The target is a galectin from Gnathostomata, possibly a single domain of the protein.

Target sequence: MPKQKNFELHSLDLTPGSTIKIKGKVLDDASRFSLNLGRDLEDLALHFTPRFDDGIDGCVIVCNSKCCGSWEAEHRDKNFPFSTGTEVKLTIEFKGDVFTIKLPNGHEVEFPNRHSFEKISYLNVSGDFEVTSIKFD

Starting minibinder sequence: MNRSITLTFNEEGGLDAFVRISAGGEIVSEEEQNLGKDPDKIINFFLENEFTASEFEAVLQHLGFSEEEVEEYKEEYEELLEALR

A model of the two together, with the target as the first chain:
Amino acid sequence: MPKQKNFELHSLDLTPGSTIKIKGKVLDDASRFSLNLGRDLEDLALHFTPRFDDGIDGCVIVCNSKCCGSWEAEHRDKNFPFSTGTEVKLTIEFKGDVFTIKLPNGHEVEFPNRHSFEKISYLNVSGDFEVTSIKFD
Amino acid sequence: MNRSITLTFNEEGGLDAFVRISAGGEIVSEEEQNLGKDPDKIINFFLENEFTASEFEAVLQHLGFSEEEVEEYKEEYEELLEALR
Repeated sequence: MPKQKNFELHSLDLTPGSTIKIKGKVLDDASRFSLNLGRDLEDLALHFTPRFDDGIDGCVIVCNSKCCGSWEAEHRDKNFPFSTGTEVKLTIEFKGDVFTIKLPNGHEVEFPNRHSFEKISYLNVSGDFEVTSIKFD
Repeated sequence: MNRSITLTFNEEGGLDAFVRISAGGEIVSEEEQNLGKDPDKIINFFLENEFTASEFEAVLQHLGFSEEEVEEYKEEYEELLEALR
């Protein structure tokens, strides 16, 4: 059996000003993990994916959005403050026009709300990342 | 008054809950509870803190309850939520 299952929340009511704080352990043999926000798996406002072994960039953070099942334009950030086998804290703020993701080293990744979601009703954390705590405000 | 709740999935396979209440940037109270894998304790804590049925479901799934157990407890939780309204 795999060591990690997806952590998935439906029927959320995240509106502008909402913050999501998640801690988890990056697995010892991690290849990638993702945090996804949107309406469902077919319509994602934010797909945030640290990759440890990306074929082009090696260690890189890739962000994207998904509309009607189709991935859109990637944003890549080589500021990569993740290590396998460590616990990390991710802080995501939905500001309305943008999402900001605060990284462990204090650097922030900003990603536009391309499709003007007024509410985020779906959260998914998947891949080589074991959720160990989640904070509700 | 601001209330925050941190749920932790502990190494024993159970659930710990940490509740912090603050006002004006000052901490008014902090409380930690070991809920374990006890569905009655989890239900009572979630009802007291107004968690949604979807949040309840996700937490039970992550704790490793079977699909049938999750469905049964979610139905109970939904009934209890409705009775409080």

All structures and binding effects described here are predicted, not measured.

Problem: How does the starting binder respond to I5M and L7S in its first strand, with S54I in its second helix?

Solution: Predicted affinity falls sharply, and the start remains the baseline. Originally, binder I5 and L7 form backbone hydrogen bonds with target F136 and I134, L7 rests against F136, and S54 hydrogen-bonds to the target H10 backbone. The mutant has no reliable pose. Serine offers little hydrophobic surface and isoleucine has no hydroxyl, so either could contribute.

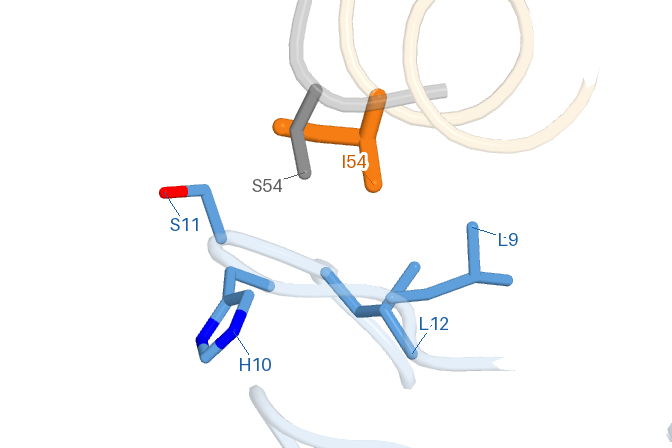
S54I near target H10 and S11, overlaid on the earlier pose, with the old side chain gray, the new one orange and target residues blue. These views use one predicted model apiece and draw its polar contacts as dashes; the text counts only contacts that most of the models share.

Problem: What happens with S4W and I5W, both in the binder's first strand?

Solution: The mutant comes out far behind in the prediction and is dropped. In the baseline, S4 only grazes target K135, F136 and D137, while I5 pairs with the F136 backbone. The mutant cannot be placed confidently, perhaps because adjacent tryptophans crowd the paired strands.

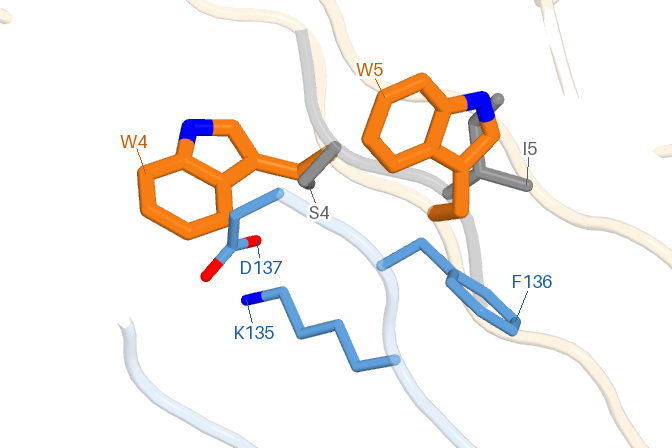
S4W and I5W beside target K135, F136 and D137, overlaid on the earlier pose.

Problem: How do the binder replacements L7K, F51L and A58V fare?

Solution: Predicted affinity decreases greatly, so the baseline stays. Binder L7 and loop residue F51 lie against target F136, and helix residue A58 against target L9. No dependable pose emerges afterward. A charge in this hydrophobic patch, a lost ring or a bulkier helix face could each be responsible.

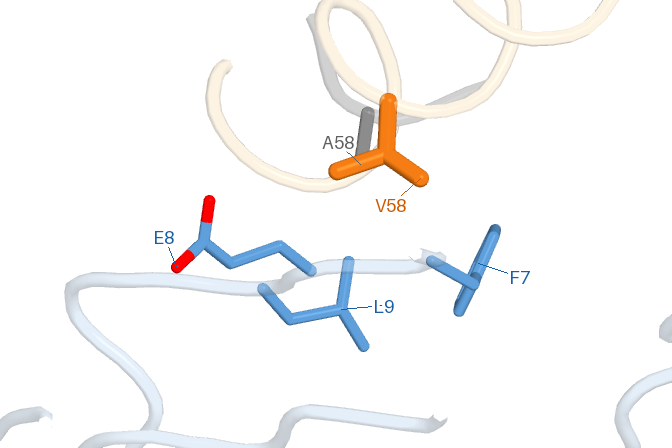
A58V near target F7, E8 and L9, overlaid on the earlier pose.

Problem: What follows from N2K in the binder's first strand and E55N in its second helix?

Solution: Predicted affinity rises, and this mutant becomes the baseline. Position 2 has no steady contact either way. Binder E55 lay against target F136, whereas N55 meets target L9 and hydrogen-bonds to the H10 backbone, which its amide may suit better than a carboxylate does. Elsewhere, binder T6 gains contact with target K135 and R20 approaches that like charge, while S54 loses its hydrogen bond and L7 leaves F136.

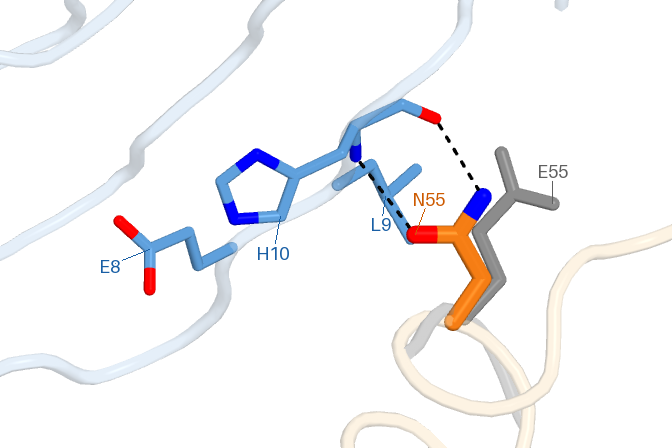
E55N beside target E8, L9 and H10, with the old binder overlaid on the new pose.

Problem: What about A58G and H62Y in the binder's second helix, with E72K in its third?

Solution: This mutant is expected to be a much stronger binder and takes over as the baseline. Y62 keeps histidine's contacts with target F7 and V131, including the hydrogen bond to the V131 backbone. It also reaches target K5 and N6, with a backbone hydrogen bond to K5. Position 58 touches only lightly before and after, and 72 has no steady contact. The larger ring plausibly covers more surface, though its effect is not isolated.

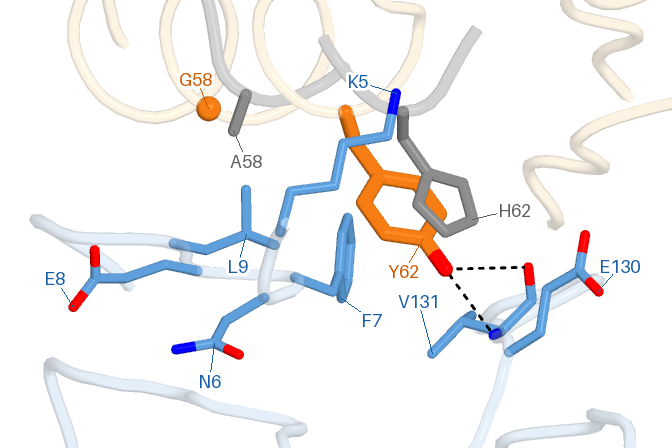
H62Y and A58G near target K5, N6, F7, L9 and V131.

Problem: Does the prediction change with binder L7F and the loop replacements E11K and G64F?

Solution: Predicted affinity falls, and the baseline is kept. Binder F7 retains the backbone bond to target I134 and adds packing against I134 and F136. F64 presses on target K5, which glycine only brushed, and position 11 remains without steady contact. These added contacts do not explain the decline.

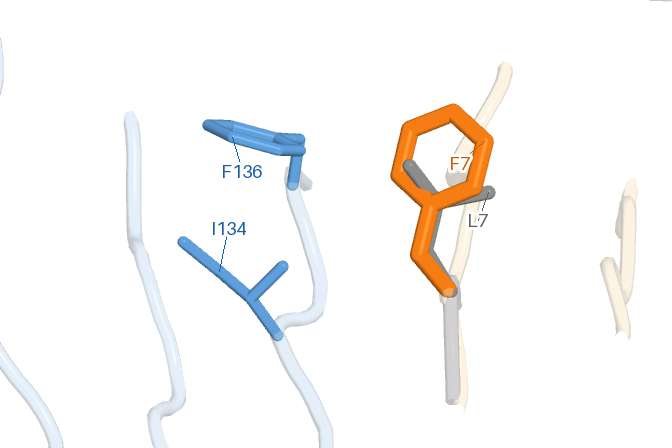
L7F beside target I134 and F136.

Problem: Where do L7Y, S54N and Y62L leave the binder?

Solution: It comes out far behind in the prediction, so none is retained. Baseline L7 pairs with target I134, S54 touches target H10, and Y62 spans target K5 to F7 and V131. The mutant's placement is uncertain. Leucine lacks tyrosine's ring and hydroxyl, one possible cause.

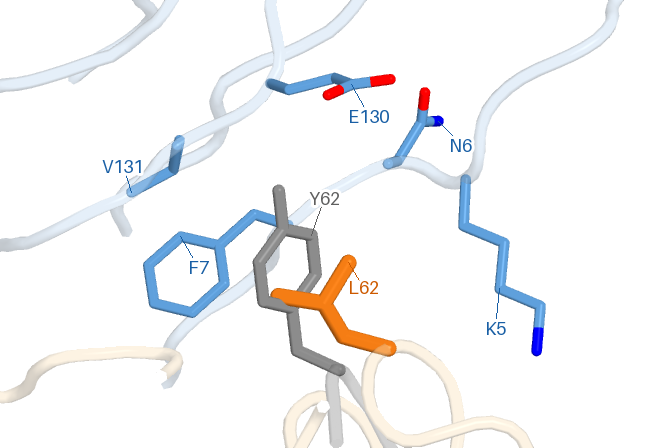
Y62L near target K5, N6, F7 and V131.

Problem: How does the binder fare with F9L and R20E in its strands and Q61R in its second helix?

Solution: Predicted affinity drops steeply, leaving the baseline in place. Binder F9 sits against target F7, V131 and T132 and pairs with the T132 backbone, while Q61 skims target K5. R20E should remove repulsion from target K135, yet no reliable pose results. Losing the F9 ring may outweigh any such relief.

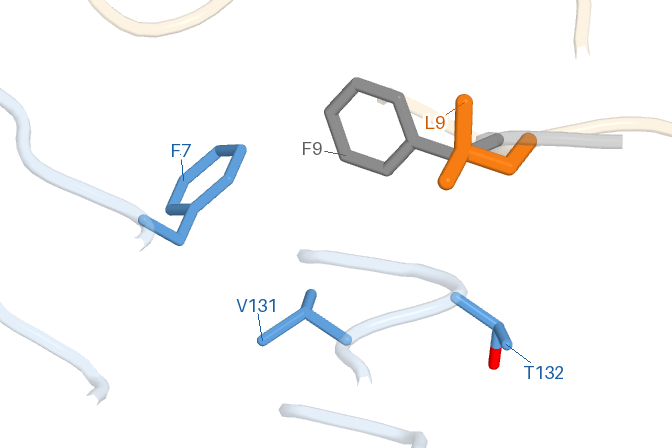
F9L beside target F7, V131 and T132.

Problem: What is the effect of binder T6A, L7G and Y62E?

Solution: A much weaker binder is expected, and the mutant is set aside without a trustworthy pose. Baseline T6 leans on target K135 and L7 pairs with target I134. Alanine and glycine may loosen that strand, while glutamate puts a charge where Y62 meets hydrophobic target F7 and V131.

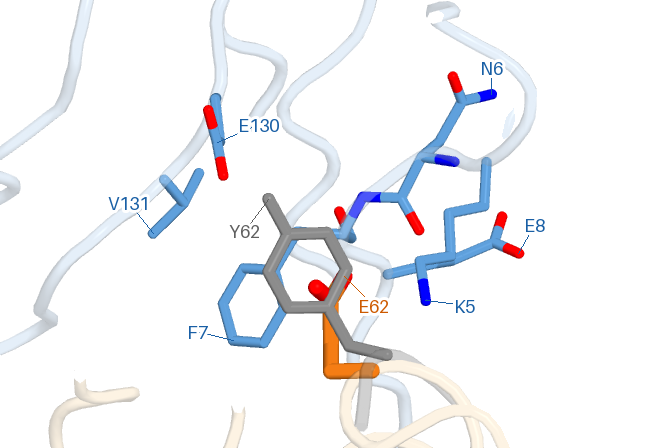
Y62E near target F7, E130 and V131, overlaid on the earlier pose.

Problem: What do S54D, V59I and Y62M do together in the binder's second helix?

Solution: Predicted affinity decreases greatly, and the baseline stands. D54 still touches target H10, and I59 reaches target F7 where valine merely grazed target L9. M62 keeps only target F7, losing tyrosine's hydrogen bonds and its contacts with K5, N6 and V131. Binder F9 also loses V131, so thinner coverage here is a likely cause.

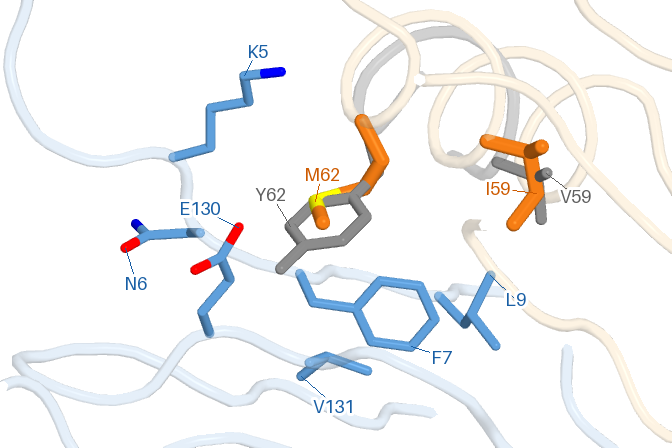
Y62M and V59I near target F7, L9 and V131.

Problem: How does a binder carrying T6F, F9Y and Y62L compare?

Solution: It falls far behind in the prediction and is discarded. The replacements alter T6, beside target K135, and both rings that meet target F7 and V131. No confident placement is found. An added hydroxyl at 9 may fit poorly, and leucine at 62 again removes a ring.

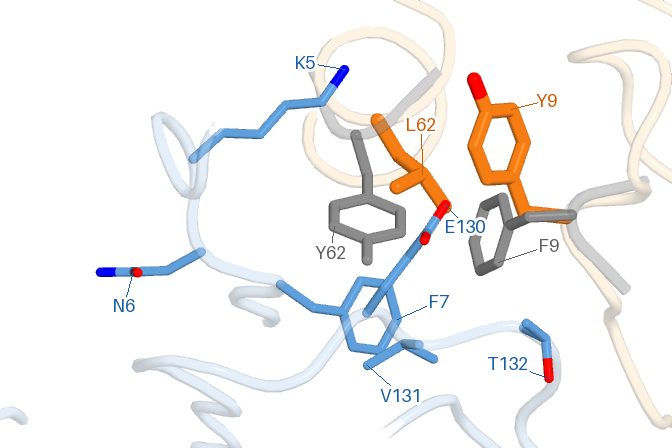
Y62L and F9Y near target F7, V131 and T132, overlaid on the earlier pose.

Problem: What comes of T6M, L7N and F9Y, all in the binder's first strand?

Solution: Predicted affinity falls sharply, so the baseline is unchanged. The original residues contact target K135, I134 and T132 respectively, but the mutant's pose is unreliable. With Y62 intact, the strand changes alone suffice for the loss, possibly by bringing polar groups to a hydrophobic face.

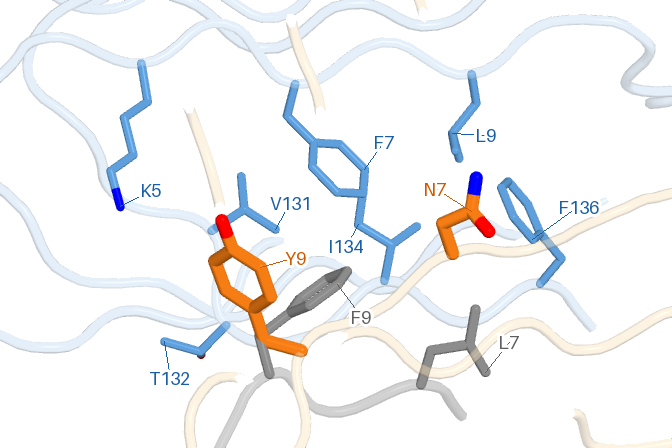
F9Y and L7N near target F7, V131, I134 and F136.

Problem: What happens with binder Q61K and the loop replacements E12D and K37R?

Solution: Predicted affinity increases, making this mutant the baseline. Positions 12 and 37 have no steady target contact before or after, and K61 gives up glutamine's light touch on target K5. Binder L7 gains packing on target I134, while Y62 loses it on K5. These small shifts do not clearly explain the gain.

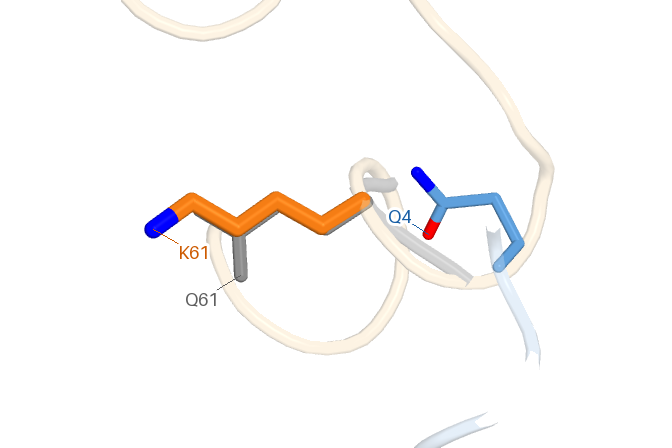
Q61K near target Q4.

Problem: How do binder S4R, F9L and V59E perform?

Solution: The mutant is expected to be a far weaker binder and is not kept. Baseline S4 rests on target D137, F9 meets target F7, V131 and T132, and V59 grazes target L9. No dependable pose remains. The missing ring at 9 or a charge near hydrophobic target L9 may be responsible.

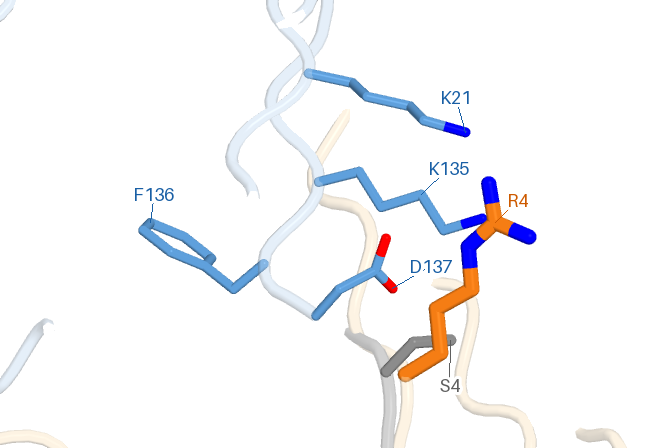
S4R near target K135, F136 and D137, overlaid on the earlier pose.

Problem: What results from S54Y and N55D in the binder's second helix?

Solution: Predicted affinity decreases, and the baseline holds. Y54 touches target H10, as serine did. D55 keeps the bond to the H10 backbone, adds one to the target S11 backbone, and packs against target L9 and S11. The contacts do not account for the loss, though partly burying a charge could be costly.

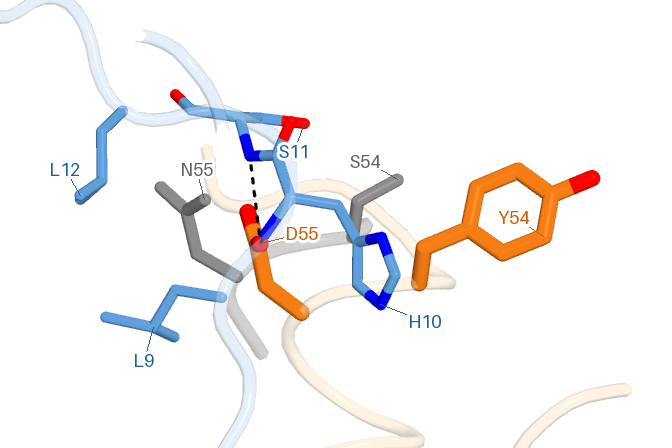
N55D and S54Y beside target L9, H10 and S11.

Problem: How does the prediction treat binder S4A, L7N and Y62F?

Solution: The mutant comes out far behind in the prediction, and the baseline continues. No reliable pose shows what becomes of the contacts with target D137, I134 and V131. Asparagine is a polar substitute for leucine against I134, and phenylalanine lacks the hydroxyl that presumably bonds to the V131 backbone.

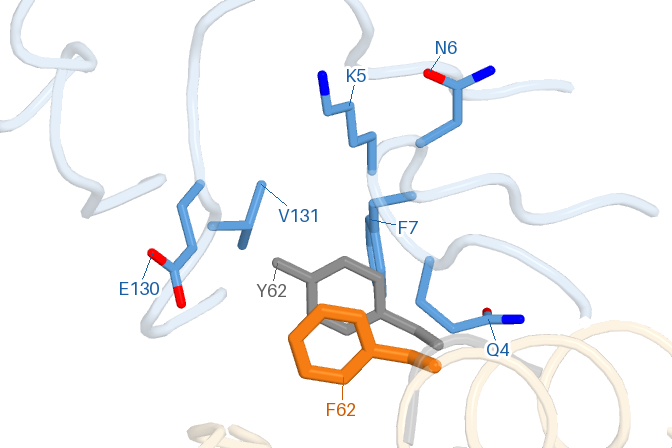
Y62F near target N6, F7 and V131, overlaid on the earlier pose.

Problem: What about binder I5E, N55T and Y62H?

Solution: Predicted affinity falls a long way, so these replacements are dropped. E5 and T55 preserve the hydrogen bonds to the target F136 and H10 backbones. H62 still bonds to the target V131 backbone and touches target F7, but no longer packs against N6 or V131. Hydrogen bonding alone may not replace tyrosine's coverage, and the charge at 5 could also matter.

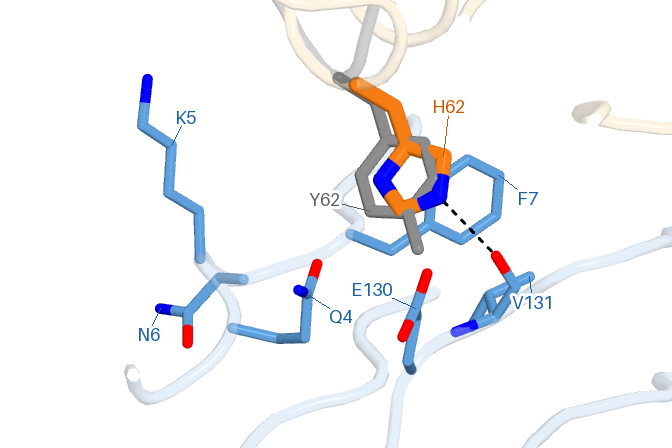
Y62H near target N6, F7 and V131.

Problem: What do F9L, N55Q and Y62A mean for the binder?

Solution: A much weaker binder is expected, and the baseline stays. The mutant cannot be positioned with confidence. Both rings facing target F7 and V131 are gone, probably leaving that patch poorly covered, and glutamine lengthens the side chain that bonded to target H10.

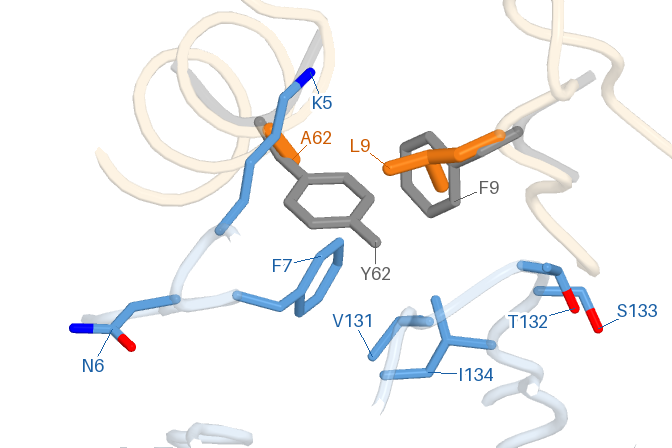
F9L and Y62A near target F7, V131 and T132.

Problem: How do binder S4T, N55D and K61R compare with the baseline?

Solution: The mutant comes out behind in the prediction and is not adopted. T4 touches target K135 and hydrogen-bonds to D137, where serine only packed. D55 keeps its bond to target H10 and adds packing on target L9 and H10 and bonds to S11, though binder T52 loses S11. Position 61 still lacks steady contact. Richer contacts again fail to explain a decline, and the charge on D55 remains only a suspect.

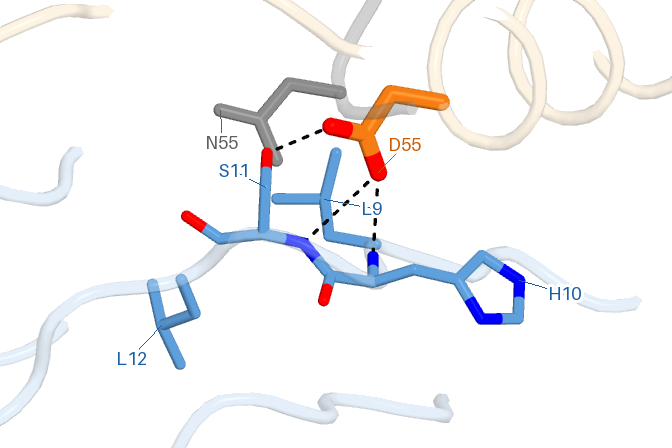
N55D beside target L9, H10 and S11.

The best design carries N2K, E12D, K37R, E55N, A58G, Q61K, H62Y and E72K. It has a confidently modelled interface and is expected to be a much stronger binder than the start.

Final sequence: MKRSITLTFNEDGGLDAFVRISAGGEIVSEEEQNLGRDPDKIINFFLENEFTASNFEGVLKYLGFSEEEVEKYKEEYEELLEALR

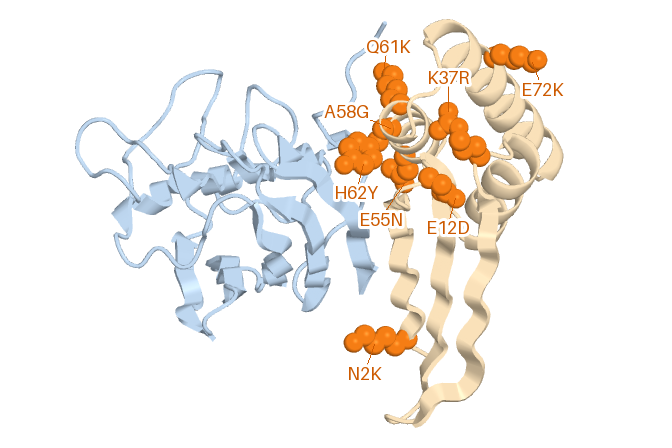
The final complex, with the target pale blue, the binder pale orange and side chains that differ from the start as orange spheres.

For this target, the predictions favor a binder strand whose positions 5, 7 and 9 pair with the backbones of target F136, I134 and T132. They prefer hydrophobic I5 and L7, with F9 against target F7 and V131. On the binder helix, they favor Y62, covering that same patch and bonding to the V131 backbone, and small, neutral S54 and N55 beside target H10.

They disfavor polar residues or glycine at binder position 7, leucine or tyrosine at 9, aspartate at 55, and every tested substitute for Y62. Extra contacts alone do not ensure higher predicted affinity. Because the replacements come in groups, each individual preference remains an inference.